Let's begin with an isoleucine on a loop of our target, a T9SS type A sorting domain-containing protein from Bacteroidota. Three side chains of our starting nanobody gather around this one residue. Every structure and binding outcome here comes from computation rather than experiment.

The target: MKRLLLIVFIALFSTVSEAQTRPLPLTGAQSSIVRFYPNPATSVINFDFQKDYEKGYSIQIFNAILGRKMYEQANMPERMNVNLSEFSRGIYIYQLRDKSGRMVESGKFQVAK

The starting nanobody: QVQLQESGGGLVQPGGSLRLSCAASGFTSGIIVMNWVRQAPGEGREWVSSIDWDDGWTYYADSVKGRFTIARDNVKNTLYLLMDSLKSDDTAVYYCARREFSTDGNLIATISWGQGTQVTVSS

The predicted pose of the binder on its target:
Amino acid sequence: MKRLLLIVFIALFSTVSEAQTRPLPLTGAQSSIVRFYPNPATSVINFDFQKDYEKGYSIQIFNAILGRKMYEQANMPERMNVNLSEFSRGIYIYQLRDKSGRMVESGKFQVAK
Amino acid sequence: QVQLQESGGGLVQPGGSLRLSCAASGFTSGIIVMNWVRQAPGEGREWVSSIDWDDGWTYYADSVKGRFTIARDNVKNTLYLLMDSLKSDDTAVYYCARREFSTDGNLIATISWGQGTQVTVSS
Repeated sequence: MKRLLLIVFIALFSTVSEAQTRPLPLTGAQSSIVRFYPNPATSVINFDFQKDYEKGYSIQIFNAILGRKMYEQANMPERMNVNLSEFSRGIYIYQLRDKSGRMVESGKFQVAK
Repeated sequence: QVQLQESGGGLVQPGGSLRLSCAASGFTSGIIVMNWVRQAPGEGREWVSSIDWDDGWTYYADSVKGRFTIARDNVKNTLYLLMDSLKSDDTAVYYCARREFSTDGNLIATISWGQGTQVTVSS
């Protein structure tokens, strides 16, 4: 019963997910402000500014399932390491803000433990 | 603006199966995580399962892992919960919830809820 139901529902809803494995271009000729790695992450995740670093950036990281803020850093360094020991397995969203407080970038990553 | 409507609940015997659906309407942009959350009488809400809408990454509470399957249909904008091997402890109102994170601007995150669908597992 369980395996038959799973097979039937998977076949009915085996819609596209392969198109989402590559980066999509941003509007205009811009790349991401930060590069983050690894993804999936286990114990640490790094955020490195790719260009035009200046003082005053801040980051917040949320558990995307619970909606709970897990990490916050004002005045980000150009290269930043975040310890994930308190992060459970799941999907997480980072929100990057410039020195005026405007959100300028968001991204998502998985924690695989 | 986002509207969510659950269906597919009902009365079922222990060991039985149900499929819940959640039809979503309305347009927004952002990073979207769709959720099933349940609430038994007199209890708080309990997270059941989540799916990342674009990439299809799935997550389950330990209490349902191996018995429940979350799925989505991006064409119909419909979320599903396939429930198998149902137990009396699964009796609850099941809610569909859409969590959206802004990709720009000043909004942090929003959540939208459906009205719920009753699942009753009774011998």

Numbering runs sequentially along each chain, without an antibody scheme. That isoleucine is target Ile65, met by binder Trp47, Ser50 and Tyr59.

Our first mutant combines Asp55Asn, Trp57Phe and Asn106Gly. In CDR2, Asp55 forms a salt bridge with target Lys108, and Trp57 covers target Ile91, Lys108 and Gln110; Asn106 in CDR3 only grazes the surface. The predicted effect on binding is detrimental. Phe57 keeps only Gln110, and the salt bridge passes to binder Asp54. Lost packing may be responsible, though we can't separate the three substitutions.

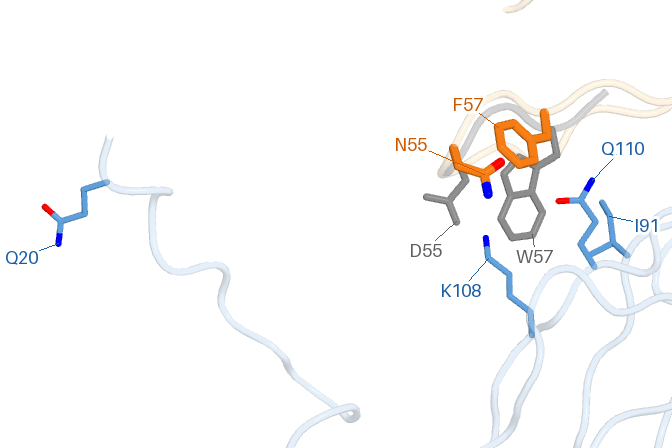
Trp57Phe and Asp55Asn, with old side chains gray, new ones orange, and target residues including Ile91, Lys108 and Gln110 blue. In every panel, a dashed line is a polar contact in that particular model; the text goes by what most predictions agree on, which may be fewer bonds.

Next, Ser50Tyr enlarges a CDR2 residue resting against target Ile65. Taken alone, this variant is predicted to bind far less tightly than the running best, still our starting design. Tyrosine reaches target Ile91 and hydrogen-bonds to its backbone, but binder Tyr59 loses Ile65. The ring probably crowds an occupied space.

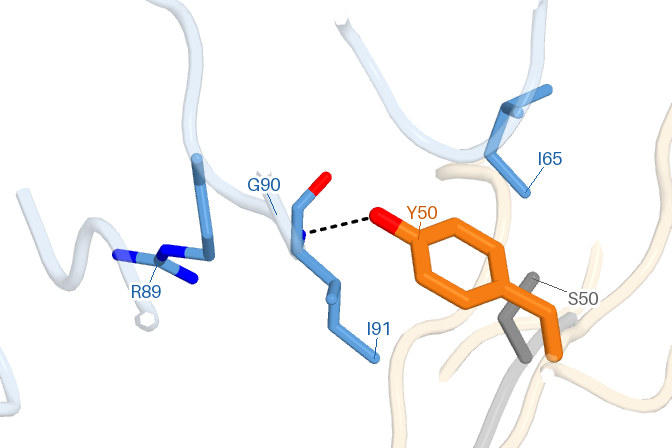
Ser50Tyr beside target Ile65, Arg89, Gly90 and Ile91.

In CDR3, Phe101Trp replaces a ring lying against target Phe62, Ala64 and Ile93. In modelled binding, it makes the nanobody superior to the running best, and we carry it forward. Tryptophan keeps those partners, adds target Gly67 and hydrogen-bonds to the Ala64 backbone. The pose shifts: binder Ser102 gains a backbone hydrogen bond to target Gln95, while binder Arg99 loses two bonds to the target's backbone. The indole likely suits this patch by offering both a broad hydrophobic face and a donor.

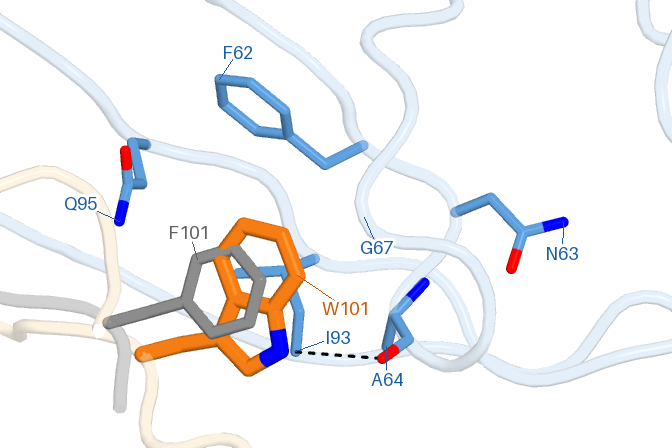
Phe101Trp with target Phe62, Ala64, Gly67 and Ile93.

Val33Ile lengthens a CDR1 side chain that now only brushes target Ala64, Ile65 and Ile91. As a result, predicted affinity increases, and this becomes the running best. Ile33 settles against Ala64 and Ile91, and binder Arg99 regains its bond to the Ile65 backbone. The extra carbon plausibly fills a small hydrophobic gap.

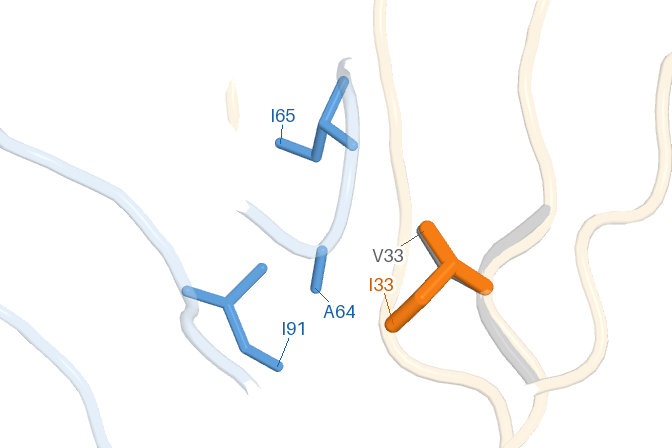
Val33Ile near target Ala64, Ile65 and Ile91, with the old binder laid onto the new pose.

Also in CDR1, Ser29Trp changes a residue with no lasting target contact. The computed effect is neutral, so serine stays. Tryptophan finds no steady partner either, which may explain the indifference.

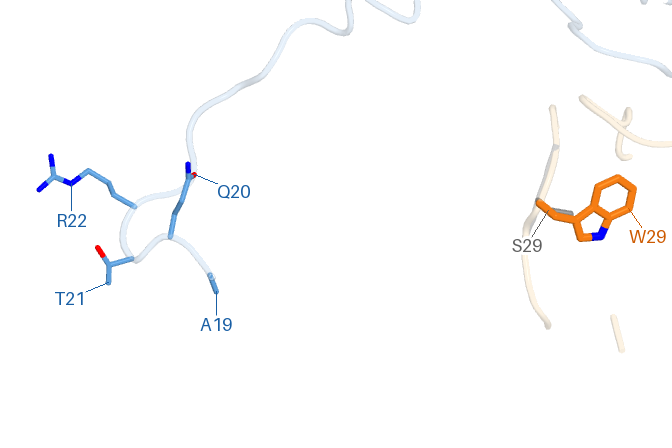
Ser29Trp with target Ala19, Gln20, Thr21 and Arg22.

Now take Thr58Phe, Asp104Thr and Ile108Pro together. Thr58 in CDR2 has no steady partner. In CDR3, Asp104 grazes target Met103, while Ile108 leans on target Phe62 and bonds through its backbone to target Gln95. This mutant is expected to bind more tightly than the running best, and all three substitutions carry forward. Their contacts stay the same, but the pose shifts and the backbone of binder Asn106 bonds to target Arg97. Proline might stiffen the loop, though no single substitution can take the credit.

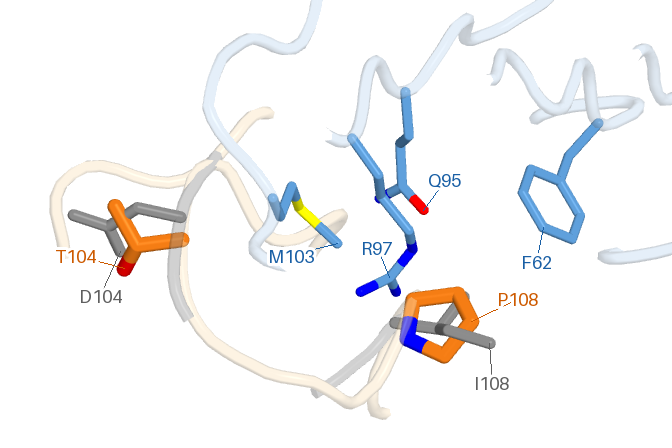
Ile108Pro and Asp104Thr with target Phe62, Gln95, Arg97 and Met103.

Trp101Ala, Asn106Asp and Pro108Thr change three CDR3 residues that engage, respectively, the target's Ala64 patch, Arg97, and Phe62 with Gln95. In predicted binding, the combination is far inferior to the running best. Ala101 retains only target Ile93, Asp106 loses the Arg97 bond, and Thr108 has no steady contact. Any of these losses could contribute.

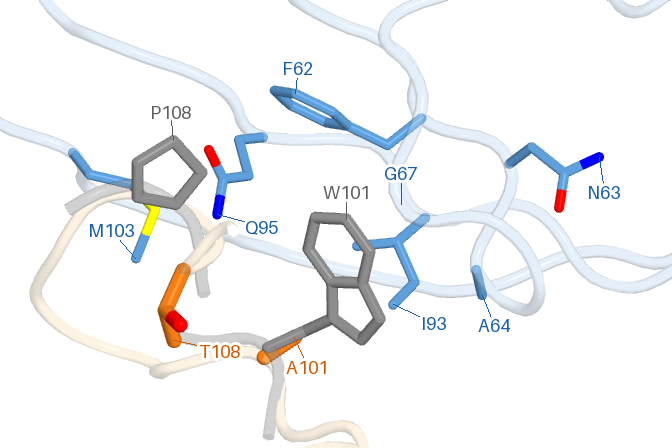
Trp101Ala and Pro108Thr with target Phe62, Ala64, Ile93 and Gln95.

Pro108Lys changes just the proline that meets target Phe62 and Gln95. As a result, modelled affinity decreases. Lysine preserves both contacts, but binder Asn106 loses its backbone bond to target Arg97. That fits the idea that proline helps shape the loop.

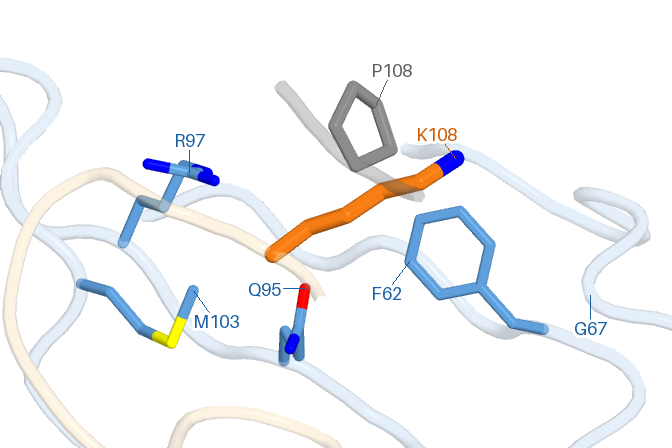
Pro108Lys with target Phe62, Gln95 and Arg97.

Next door, Leu107Lys puts a charge where leucine skims target Met103. The predicted effect is detrimental. Lysine also skims Met103, but binder Ser102 loses target Gln95 and Met103, and binder Asn106 bonds to target Arg97 without using its own backbone. Perhaps leucine supports the loop's conformation.

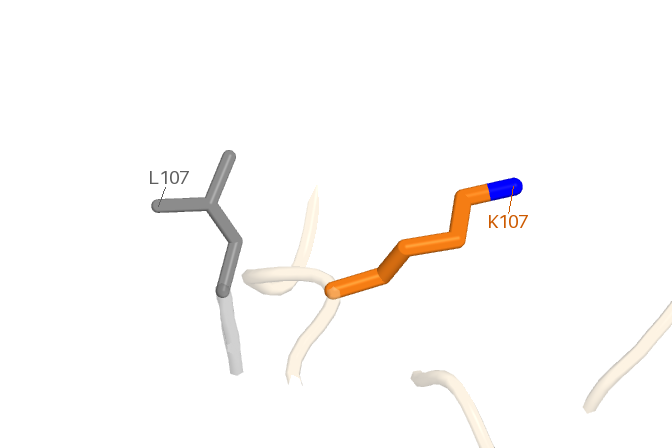
Leu107Lys, with the old binder laid onto the new pose and no target residue close enough to draw.

Thr104Phe enlarges another CDR3 residue in slight contact with target Met103. Taken alone, it is predicted to bind far less tightly than the running best. The ring gains no real packing, and binder Ser102 again loses target Gln95 and Met103. Bulk may distort the loop, though the contacts don't fully explain so large a drop.

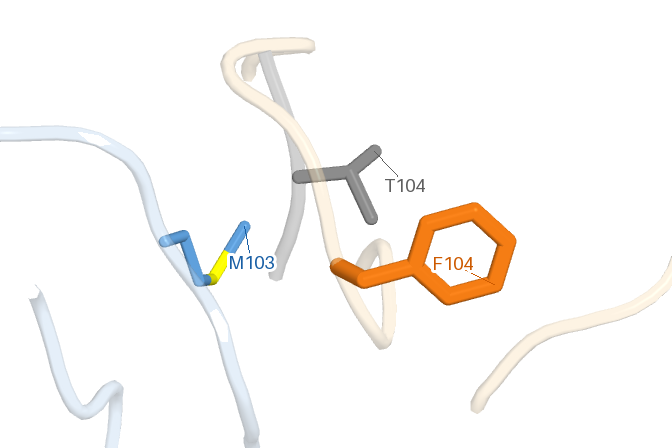
Thr104Phe beside target Met103.

Trp101Asp puts an acid where the indole meets target Phe62, Ala64, Gly67 and Ile93. In computed binding, this leaves the nanobody far inferior to the running best. Aspartate hydrogen-bonds to target Gln95, but keeps only Ile93 of the original four. A short, charged group seems poorly matched to this hydrophobic surface.

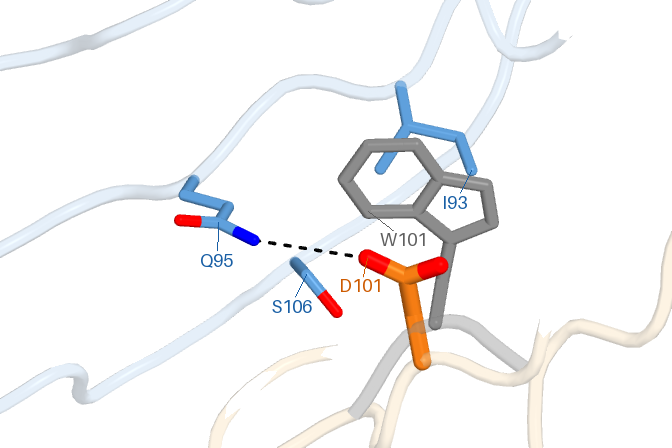
Trp101Asp with target Ile93, Gln95 and Ser106, the old binder laid onto the new pose.

Trp101Ile offers that same patch a branched hydrocarbon. As a result, predicted affinity falls sharply. Isoleucine touches target Ala64 and Ile93, but gives up Phe62, Gly67 and the hydrogen bond. Hydrophobicity alone is apparently insufficient.

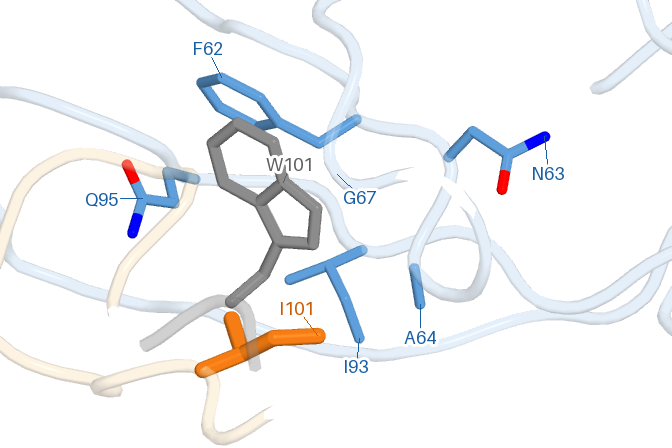
Trp101Ile with target Phe62, Ala64, Gly67 and Ile93.

Asn106Gly, now by itself, changes the residue whose backbone bonds to target Arg97. The modelled effect is neutral, and we keep asparagine. Glycine only brushes target Arg97 and Met103, so that bond looks dispensable, and its loss alone probably doesn't explain Pro108Lys.

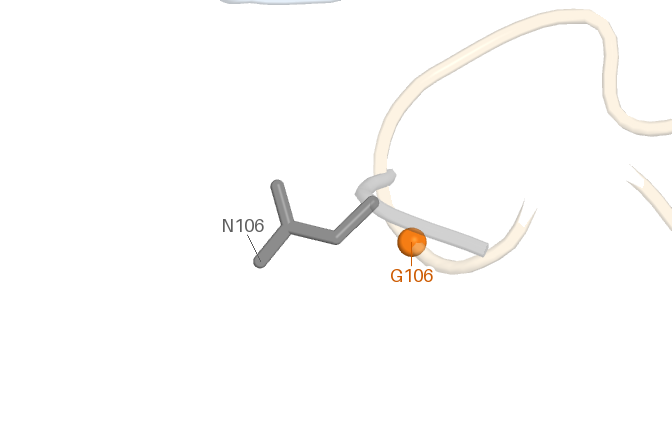
Asn106Gly, with the old binder laid onto the new pose and no target residue near enough to show.

Thr103Leu alters a CDR3 residue resting on target Ser106. Taken alone, this variant is expected to bind about as tightly as the running best, which stays unchanged. Leucine merely grazes target Met103, Glu105 and Ser106, while binder Ile33 picks up target Ile65 and binder Asp52 picks up target Ile91. Gains and losses may cancel.

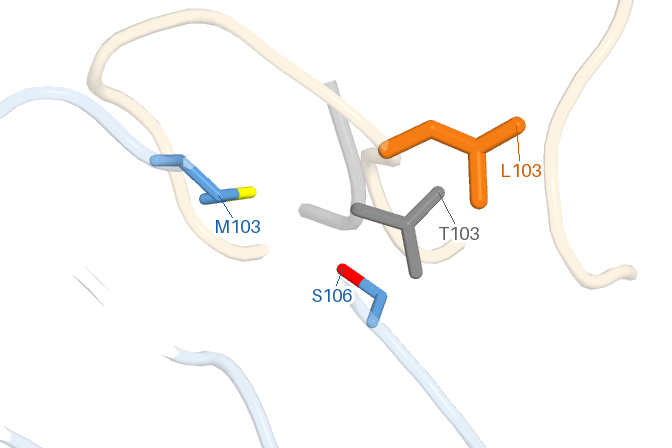
Thr103Leu beside target Met103 and Ser106.

Trp101Tyr presents a different polar aromatic to target Phe62, Ala64, Gly67 and Ile93. In predicted binding, it is far inferior to the running best. Tyrosine retains Ala64, Ile93 and the hydrogen bond, yet misses Phe62 and Gly67, and binder Ser102 and Asn106 lose backbone bonds. This suggests that the indole's breadth matters beyond its donor.

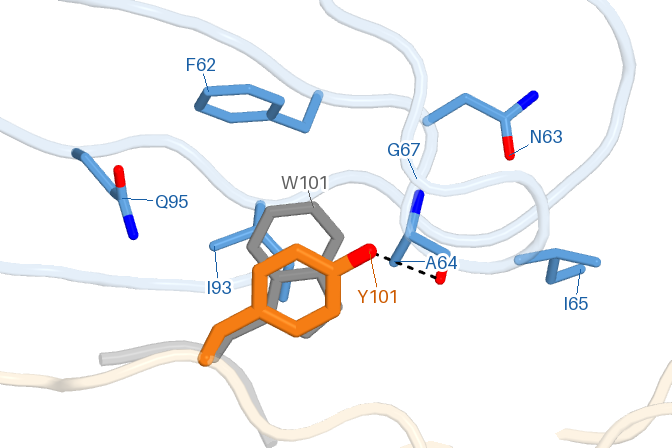
Trp101Tyr with target Phe62, Ala64, Gly67 and Ile93.

Asn35Tyr enlarges a CDR1 residue that scarcely reaches target Ile65. As a result, computed affinity drops steeply. Tyrosine presses on Ile65 and bonds to the target backbone there and at Ala64, but binder Arg99 loses target Ile65 and Gly67. As with Ser50Tyr, new contacts seem to come at a neighbour's expense.

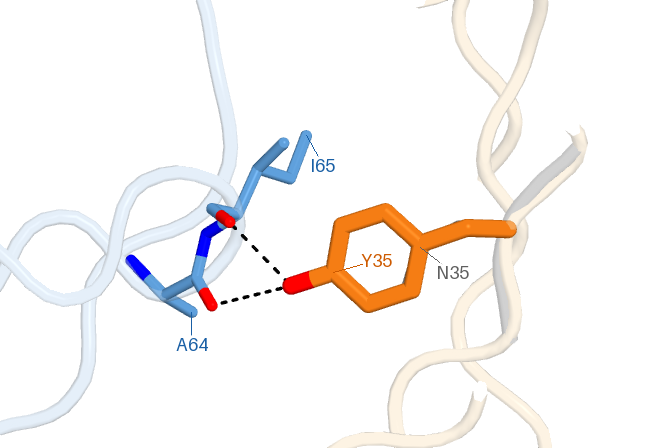
Asn35Tyr near target Ala64 and Ile65, with the old binder laid onto the new pose.

The best design overall carries Val33Ile, Thr58Phe, Phe101Trp, Asp104Thr and Ile108Pro, and is predicted to bind far better than the start.

Its sequence: QVQLQESGGGLVQPGGSLRLSCAASGFTSGIIIMNWVRQAPGEGREWVSSIDWDDGWFYYADSVKGRFTIARDNVKNTLYLLMDSLKSDDTAVYYCARREWSTTGNLPATISWGQGTQVTVSS

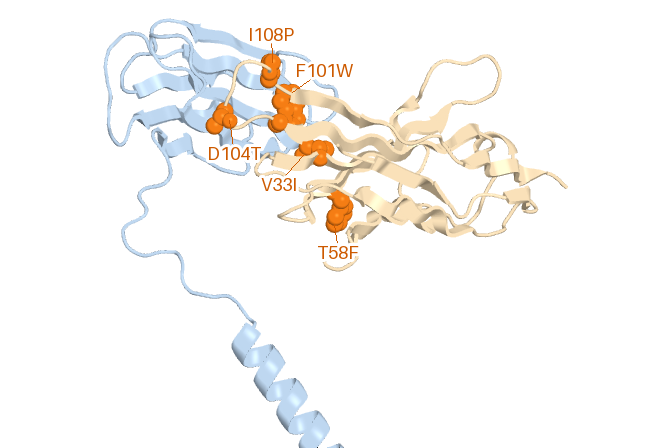
The final complex, target pale blue and binder pale orange, with side chains that differ from the start as orange spheres.

So what does this target want? The predictions favor tryptophan at binder position 101, spanning the target's Phe62, Ala64, Gly67 and Ile93, and isoleucine at binder position 33, against target Ala64 and Ile91. They support keeping binder Asp55 and Trp57 near target Lys108, although those were only changed together. In CDR3, they prefer Leu107 and Pro108 to lysine, and Thr104 to phenylalanine, while binder positions 29, 103 and 106 each tolerate the single substitution tried. Around target Ile65, they favor the binder's small Asn35 and Ser50 over tyrosines that add hydrogen bonds but cost their neighbours contacts.